Scientist: The target is the DUF3387 domain-containing protein from Eikenella longinqua, possibly just one domain of it: MDENPTNPKYFEKMSILLDELIEQRRQESIDYKEYLEEIARLAEQVSNPVQSSYPKEIDTFGKQALFDNLSQDTGWVKRVHDTVQSRKQDGYLANKMKQKHLKTCLEPLAQEKGLDVEKMFELIIQQAEYRA

The starting minibinder is: HHELDRLFKRLDKLEAEIAKLYKKTMKLHKIILPQMKELAKGKGGKDEAKKHAALQASISKLKVLIAENRKVFAKIDKVEAQIEAVLKALQ

The two are predicted to dock like this:
Amino acid sequence: MDENPTNPKYFEKMSILLDELIEQRRQESIDYKEYLEEIARLAEQVSNPVQSSYPKEIDTFGKQALFDNLSQDTGWVKRVHDTVQSRKQDGYLANKMKQKHLKTCLEPLAQEKGLDVEKMFELIIQQAEYRA
Amino acid sequence: HHELDRLFKRLDKLEAEIAKLYKKTMKLHKIILPQMKELAKGKGGKDEAKKHAALQASISKLKVLIAENRKVFAKIDKVEAQIEAVLKALQ
């Protein structure tokens, strides 16, 4: 556990998280209320540096939610994240056919962990990172 | 309708407050991001403690702004509920 707030690697992670969140807000892929909640989480991480509880690859709020709630398998979380970001279509949150397409892409990943793809999808769409 | 007009005027004022808070919050993140990047360079020395303290001061300001934003959103939610109740009563 890296609890040293002057650790360069810790601040590199924090800067990546902030930069991603700023970009998501700039692109309007999250609304302002969601942005505030994510920024509040980042502010607490910087104030209370327990960030080393995640592997370095689990470096975004969305990945952390997947890791915490679905599987603590770093490679699998990365593949779920990459699948969502590459397969989600613009406006999919309002379009049930676009949602079905993403769920179809997620089904093999859900099967690897014995997960219900519907519950997996519901967790995913609650994350600001995946609400484009 | 005087009550509905009053509520919409109040909502407009609260939304203007949120817009101002948004600008302040965005300006502050433009300060915080370079502060984090400087600490990520890992040069050490006596300037490192000073840079860390500056970042923590900026984070404290950000927490205050977040609290201000949440207060105004709570007021907006209340006014919107009042508008909804008035509109329902007019039906």

All structures and binding changes here are computed predictions, not measurements.

Should I prioritize Asn69 to Arg, in the binder's second helix, when choosing which binders to make?

Colleague: No, predicted binding falls sharply. Asn69 hydrogen-bonds to target Tyr32 and rests against it and Leu36. With Arg, the binder has no reliable placement, so the new contacts are unknown. A long, charged side chain probably fits poorly where the small amide sits.

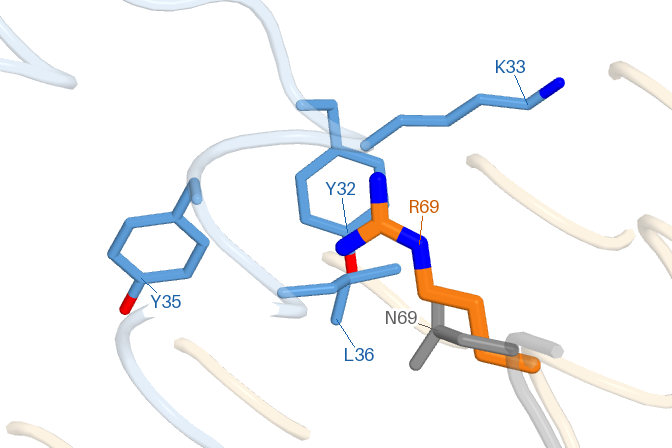
Binder Asn69 to Arg, overlaid on the earlier pose, with the old side chain gray, the new one orange and target Tyr32, Lys33, Tyr35 and Leu36 blue. These views use one predicted model apiece and draw its polar contacts as dashes; the description keeps to bonds found in a majority of the models.

Scientist: Where does Leu62 to Lys, in the same helix, stand relative to the parent, the best design so far?

Colleague: Far behind in predicted binding. Leu62 lies against target Ile39, whereas the Lys variant cannot be placed with confidence. The likely cost is bringing a charge onto a hydrophobic surface.

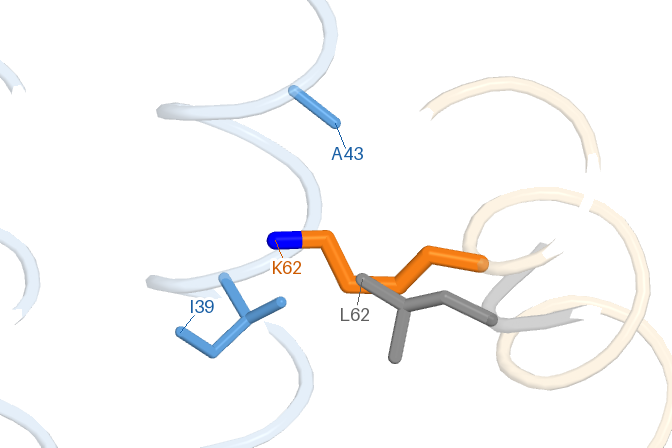
Binder Leu62 to Lys, with target Ile39 and Ala43.

Scientist: Would you expect Ile66 to Tyr, one turn along, to destabilise the complex?

Colleague: Yes, the complex is likely destabilised. Ile66 covers target Ile39 and Ala40. With Tyr the binding arrangement is uncertain, perhaps because the ring is too bulky for that space.

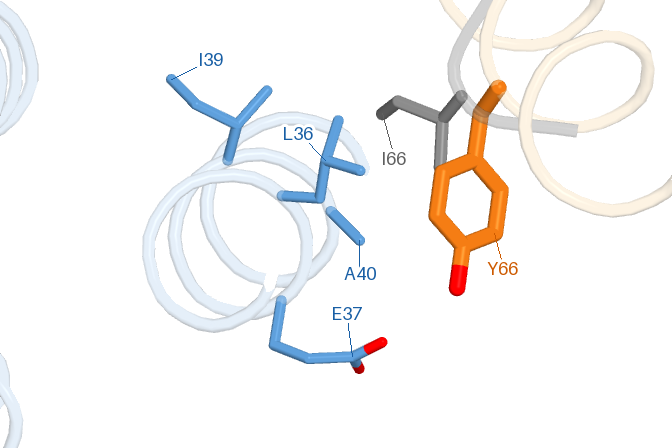
Binder Ile66 to Tyr, overlaid on the earlier pose, with target Leu36, Glu37, Ile39 and Ala40.

Scientist: Should I prioritize Leu62 to Ile in the binder?

Colleague: There's no particular reason to; predicted binding is about the same. Leu packs against target Ile39, while Ile only grazes Ile39 and Ala43. Taken with the Lys round, this suggests that staying nonpolar matters more here than close packing. Leu stays.

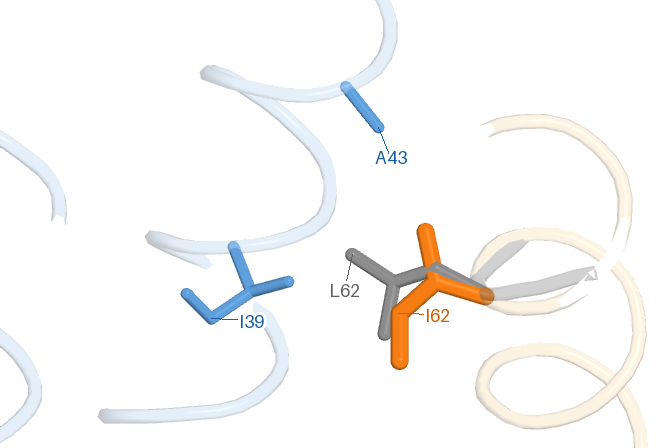
Binder Leu62 to Ile, the old binder overlaid on the new pose, with target Ile39 and Ala43.

Scientist: Where does Met36 to Asp, in the binder's first helix, stand against the parent?

Colleague: Far behind in modelled binding. Met36 nestles against target Met14, Ser15 and Leu18, and the Asp variant has no dependable pose. A short carboxylate presumably cannot fill this largely greasy site, and is costly to remove from water.

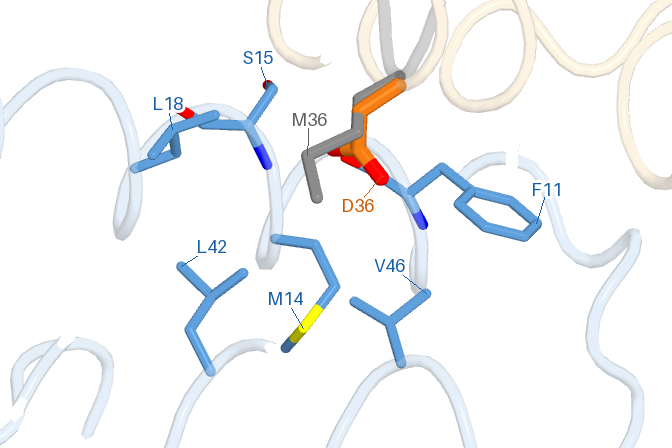
Binder Met36 to Asp, overlaid on the earlier pose, with target residues including Met14, Ser15 and Leu18.

Scientist: Would you expect binder Asn69 to Ala to destabilise the complex?

Colleague: Yes, it is predicted to be less stable. Ala cannot make Asn's hydrogen bond to target Tyr32 and offers less surface to Leu36, though this variant's pose is unresolved. Since both larger and smaller replacements lose ground, the amide's particular fit seems to matter.

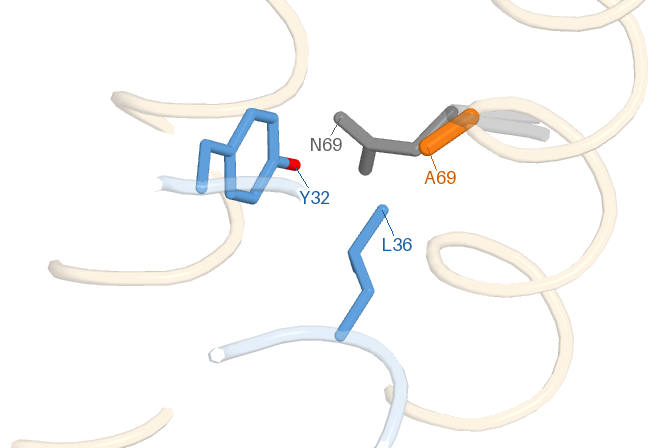
Binder Asn69 to Ala, with target Tyr32 and Leu36.

Scientist: Should I prioritize Lys30 to Tyr, in the binder's first helix?

Colleague: Yes, predicted binding rises, and this becomes the parent. Lys30 has no consistent contact with the target, whereas Tyr leans on target Ile22. The ring plausibly extends the hydrophobic interface from a previously idle position.

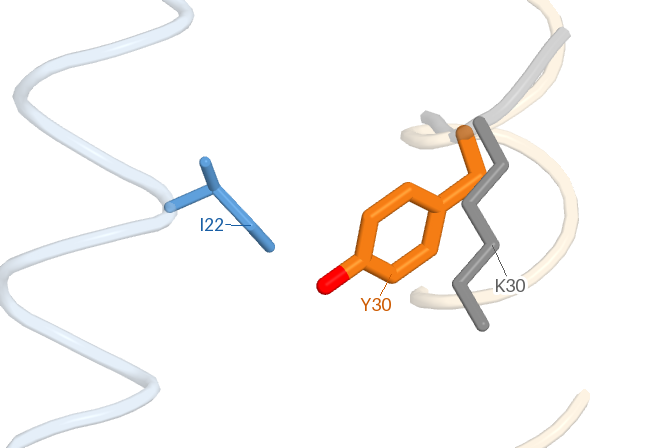
Binder Lys30 to Tyr, with target Ile22.

Scientist: Where does Asp77 to Thr, in the binder's second helix, stand against that parent?

Colleague: Behind it in predicted binding. Asp77 forms a salt bridge with target Lys33, which neutral Thr only brushes. Losing the charge pair is the likely reason.

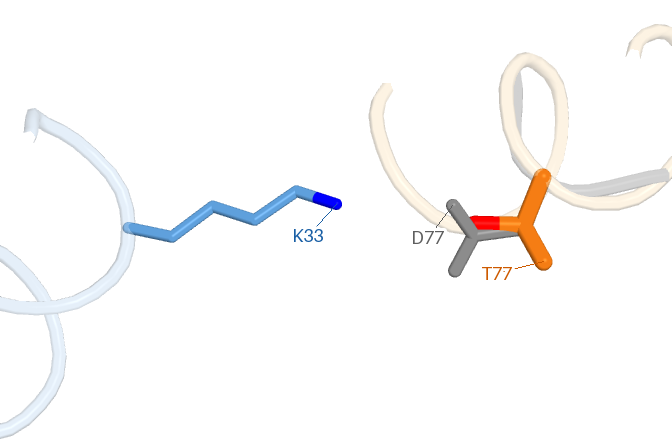
Binder Asp77 to Thr, the old binder overlaid on the new pose, with target Lys33.

Scientist: Would you expect Phe73 to Leu, one turn back, to destabilise the complex?

Colleague: No, the complex is likely stabilised, and Leu73 joins Tyr30 in the parent. Phe touches target Tyr32, Lys33 and Leu36; Leu keeps only Tyr32 and Lys33. The contacts don't explain the gain, although the smaller side chain might let the helix settle more comfortably.

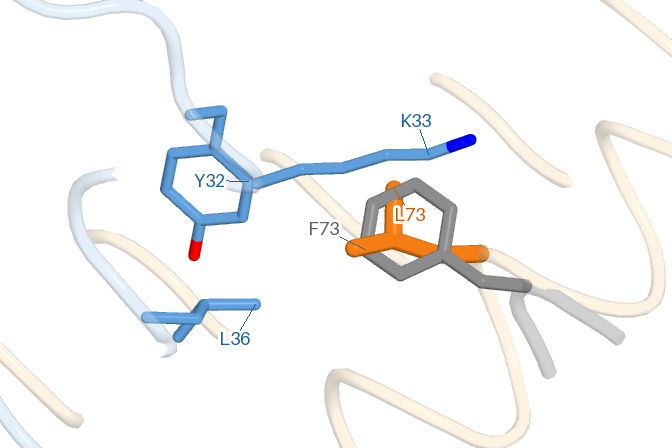
Binder Phe73 to Leu, with target Tyr32, Lys33 and Leu36.

Scientist: Should I prioritize Met36 to Phe in the binder?

Colleague: Yes, binding is expected to rise, and the mutation is carried forward. In this parent, Met36 touches target Met14 and Ser15. Phe keeps those and also reaches Phe11, Leu18, Leu42 and Val46. The ring appears to fill a hydrophobic pocket, which would also explain why Asp fares so poorly there.

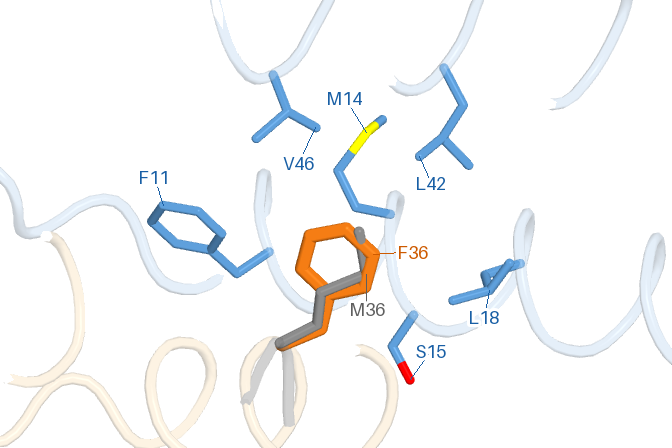
Binder Met36 to Phe, the old binder overlaid on the new pose, with target Phe11, Met14, Ser15, Leu18, Leu42 and Val46.

Scientist: Where does Ile59 to Met, in the binder's second helix, stand?

Colleague: Level with the parent in predicted binding, so Ile stays. Both side chains sit against target Ala43 and Val46, suggesting that either hydrophobic shape serves. Contacts appear elsewhere, including a hydrogen bond from binder His52 to the backbone of target Pro5, without a clear benefit.

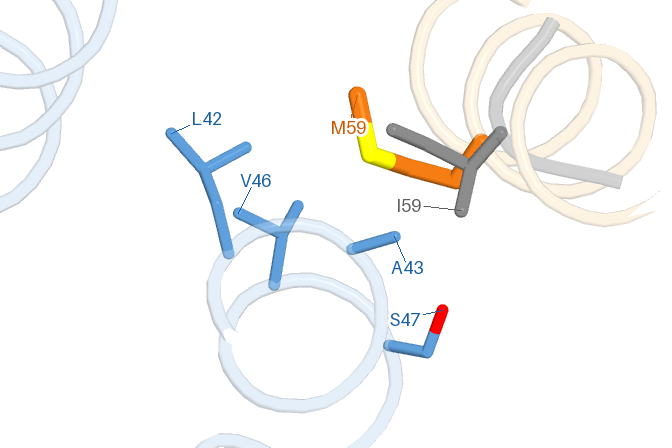
Binder Ile59 to Met, with target Leu42, Ala43, Val46 and Ser47.

Scientist: Would you expect binder Ile66 to Asp to destabilise the complex?

Colleague: Yes, predicted stability drops. Ile's packing against target Ile39 and Ala40 gives way to glancing contact with Leu36 and Ala40. Binder Arg70 also loses its salt bridge to target Glu37, and new packing elsewhere, on target Tyr35 and Ile39, apparently doesn't compensate. Alongside the Tyr round, this points to a site suited to a medium-sized aliphatic side chain.

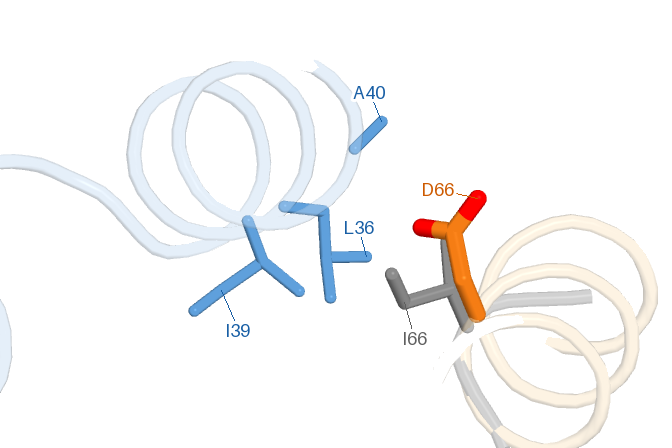
Binder Ile66 to Asp, with target Leu36, Ile39 and Ala40.

Scientist: Should I prioritize His29 to Phe, in the binder's first helix?

Colleague: No, computed binding falls steeply. His29 sits among target Leu18, Ile22 and Ile39 and hydrogen-bonds to Tyr35. Phe touches all of them but cannot make that bond. It may leave the hydroxyl of target Tyr35 covered and without a partner, a cost that extra packing elsewhere doesn't seem to repay.

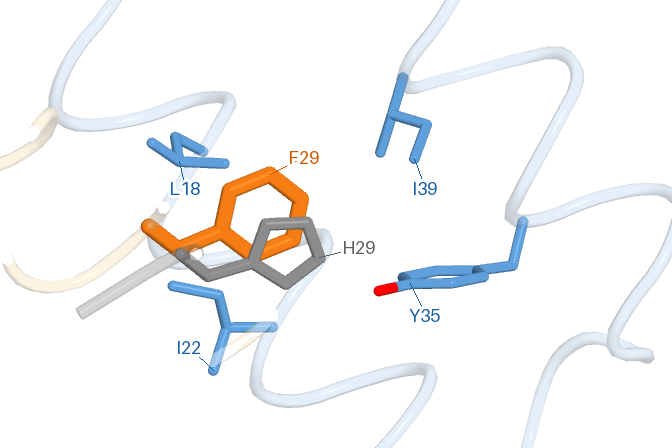
Binder His29 to Phe, with target Leu18, Ile22, Tyr35 and Ile39.

Scientist: Where does Glu48 to Tyr, in the binder's second helix, stand?

Colleague: About level with the parent in modelled binding, so it isn't kept. Glu48 rests on target Pro5. Tyr retains that contact, hydrogen-bonds to the Pro5 backbone and reaches Thr6. These target residues lie in a loop, where flexibility or competing water might make added contacts worth little.

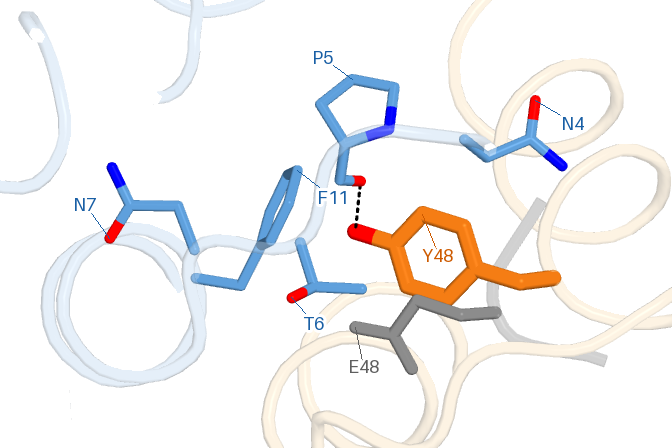
Binder Glu48 to Tyr, with target Asn4, Pro5, Thr6, Asn7 and Phe11.

Scientist: Would you expect binder His29 to Asp to destabilise the complex?

Colleague: No, stability likely stays about the same, and the parent keeps His. Asp loses the contact with target Ile39 but still touches Leu18 and Ile22 and hydrogen-bonds to Tyr35. Given the Phe result, that bond seems to matter more than having a ring.

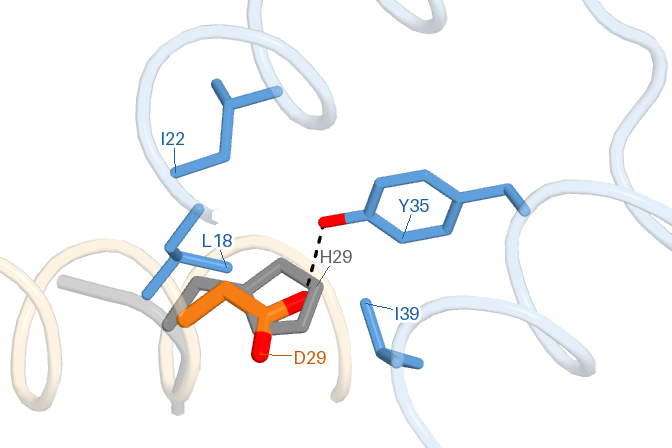
Binder His29 to Asp, with target Leu18, Ile22, Tyr35 and Ile39.

Scientist: Should I prioritize Ala40 to Leu, in the binder's first helix?

Colleague: No, predicted binding is much weaker. Both residues touch target Phe11 and Glu12, but contacts shift along the helix. Binder His29, Ile32 and Leu33 lose touch with target Ile39, Leu18 and Ser15, respectively, while binder Met26 and His29 gain other contacts. The larger side chain may wedge the helix out of its close fit.

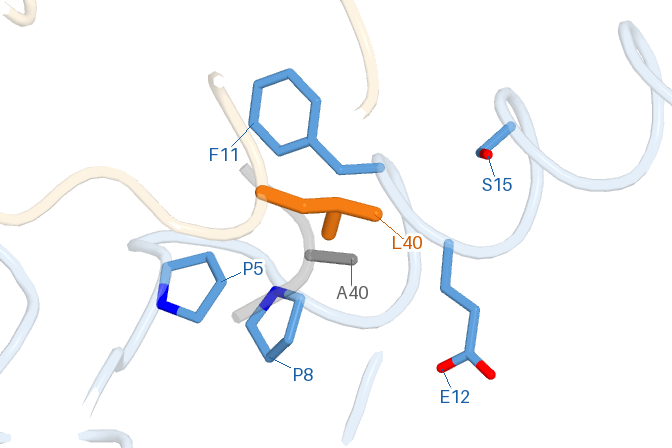
Binder Ala40 to Leu, with target Pro5, Pro8, Phe11, Glu12 and Ser15.

Scientist: Which design is best overall?

Colleague: The one combining Lys30 to Tyr, Phe73 to Leu and Met36 to Phe. It is predicted to bind far better than the start, with a confidently modelled interface in which binder Tyr30 also hydrogen-bonds to target Arg26.

Its sequence is: HHELDRLFKRLDKLEAEIAKLYKKTMKLHYIILPQFKELAKGKGGKDEAKKHAALQASISKLKVLIAENRKVLAKIDKVEAQIEAVLKALQ

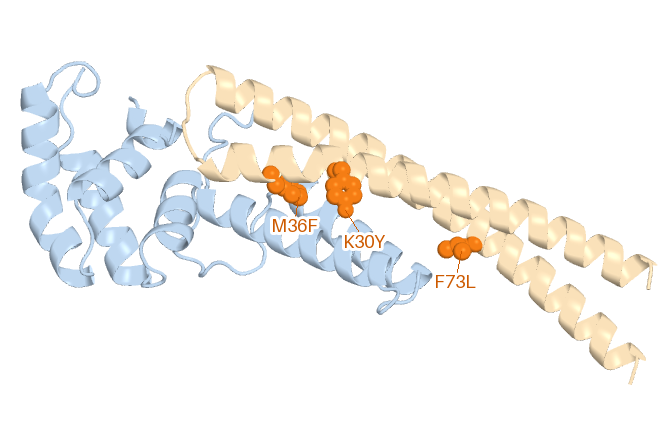
The whole final complex, with the target pale blue, the binder pale orange and the changed side chains Tyr30, Phe36 and Leu73 as orange spheres.

Scientist: So what does this target want from a binder?

Colleague: The predictions favor two helices that combine well-fitted hydrophobic packing with specific polar partners. On the binder's first helix, they favor Phe at 36 for the pocket around target Phe11, Met14 and Leu18, Tyr at 30 over target Ile22, and small Ala at 40. Position 29 does best with a hydrogen-bond partner for target Tyr35, either His or Asp.

On the second helix, they favor nonpolar side chains at 59 and 62, Ile at 66 against target Ile39 and Ala40, and Leu over Phe at 73. Binder Asn69 pairs with target Tyr32, and binder Asp77 with target Lys33. Binder Lys63 and Arg70 form salt bridges to target Glu44 and Glu37, though no mutation tests them directly.

The predictions argue against Asp at 36 or 66, Lys at 62, extra bulk at 40 or 66, and giving up the polar partnerships at 29, 69 or 77.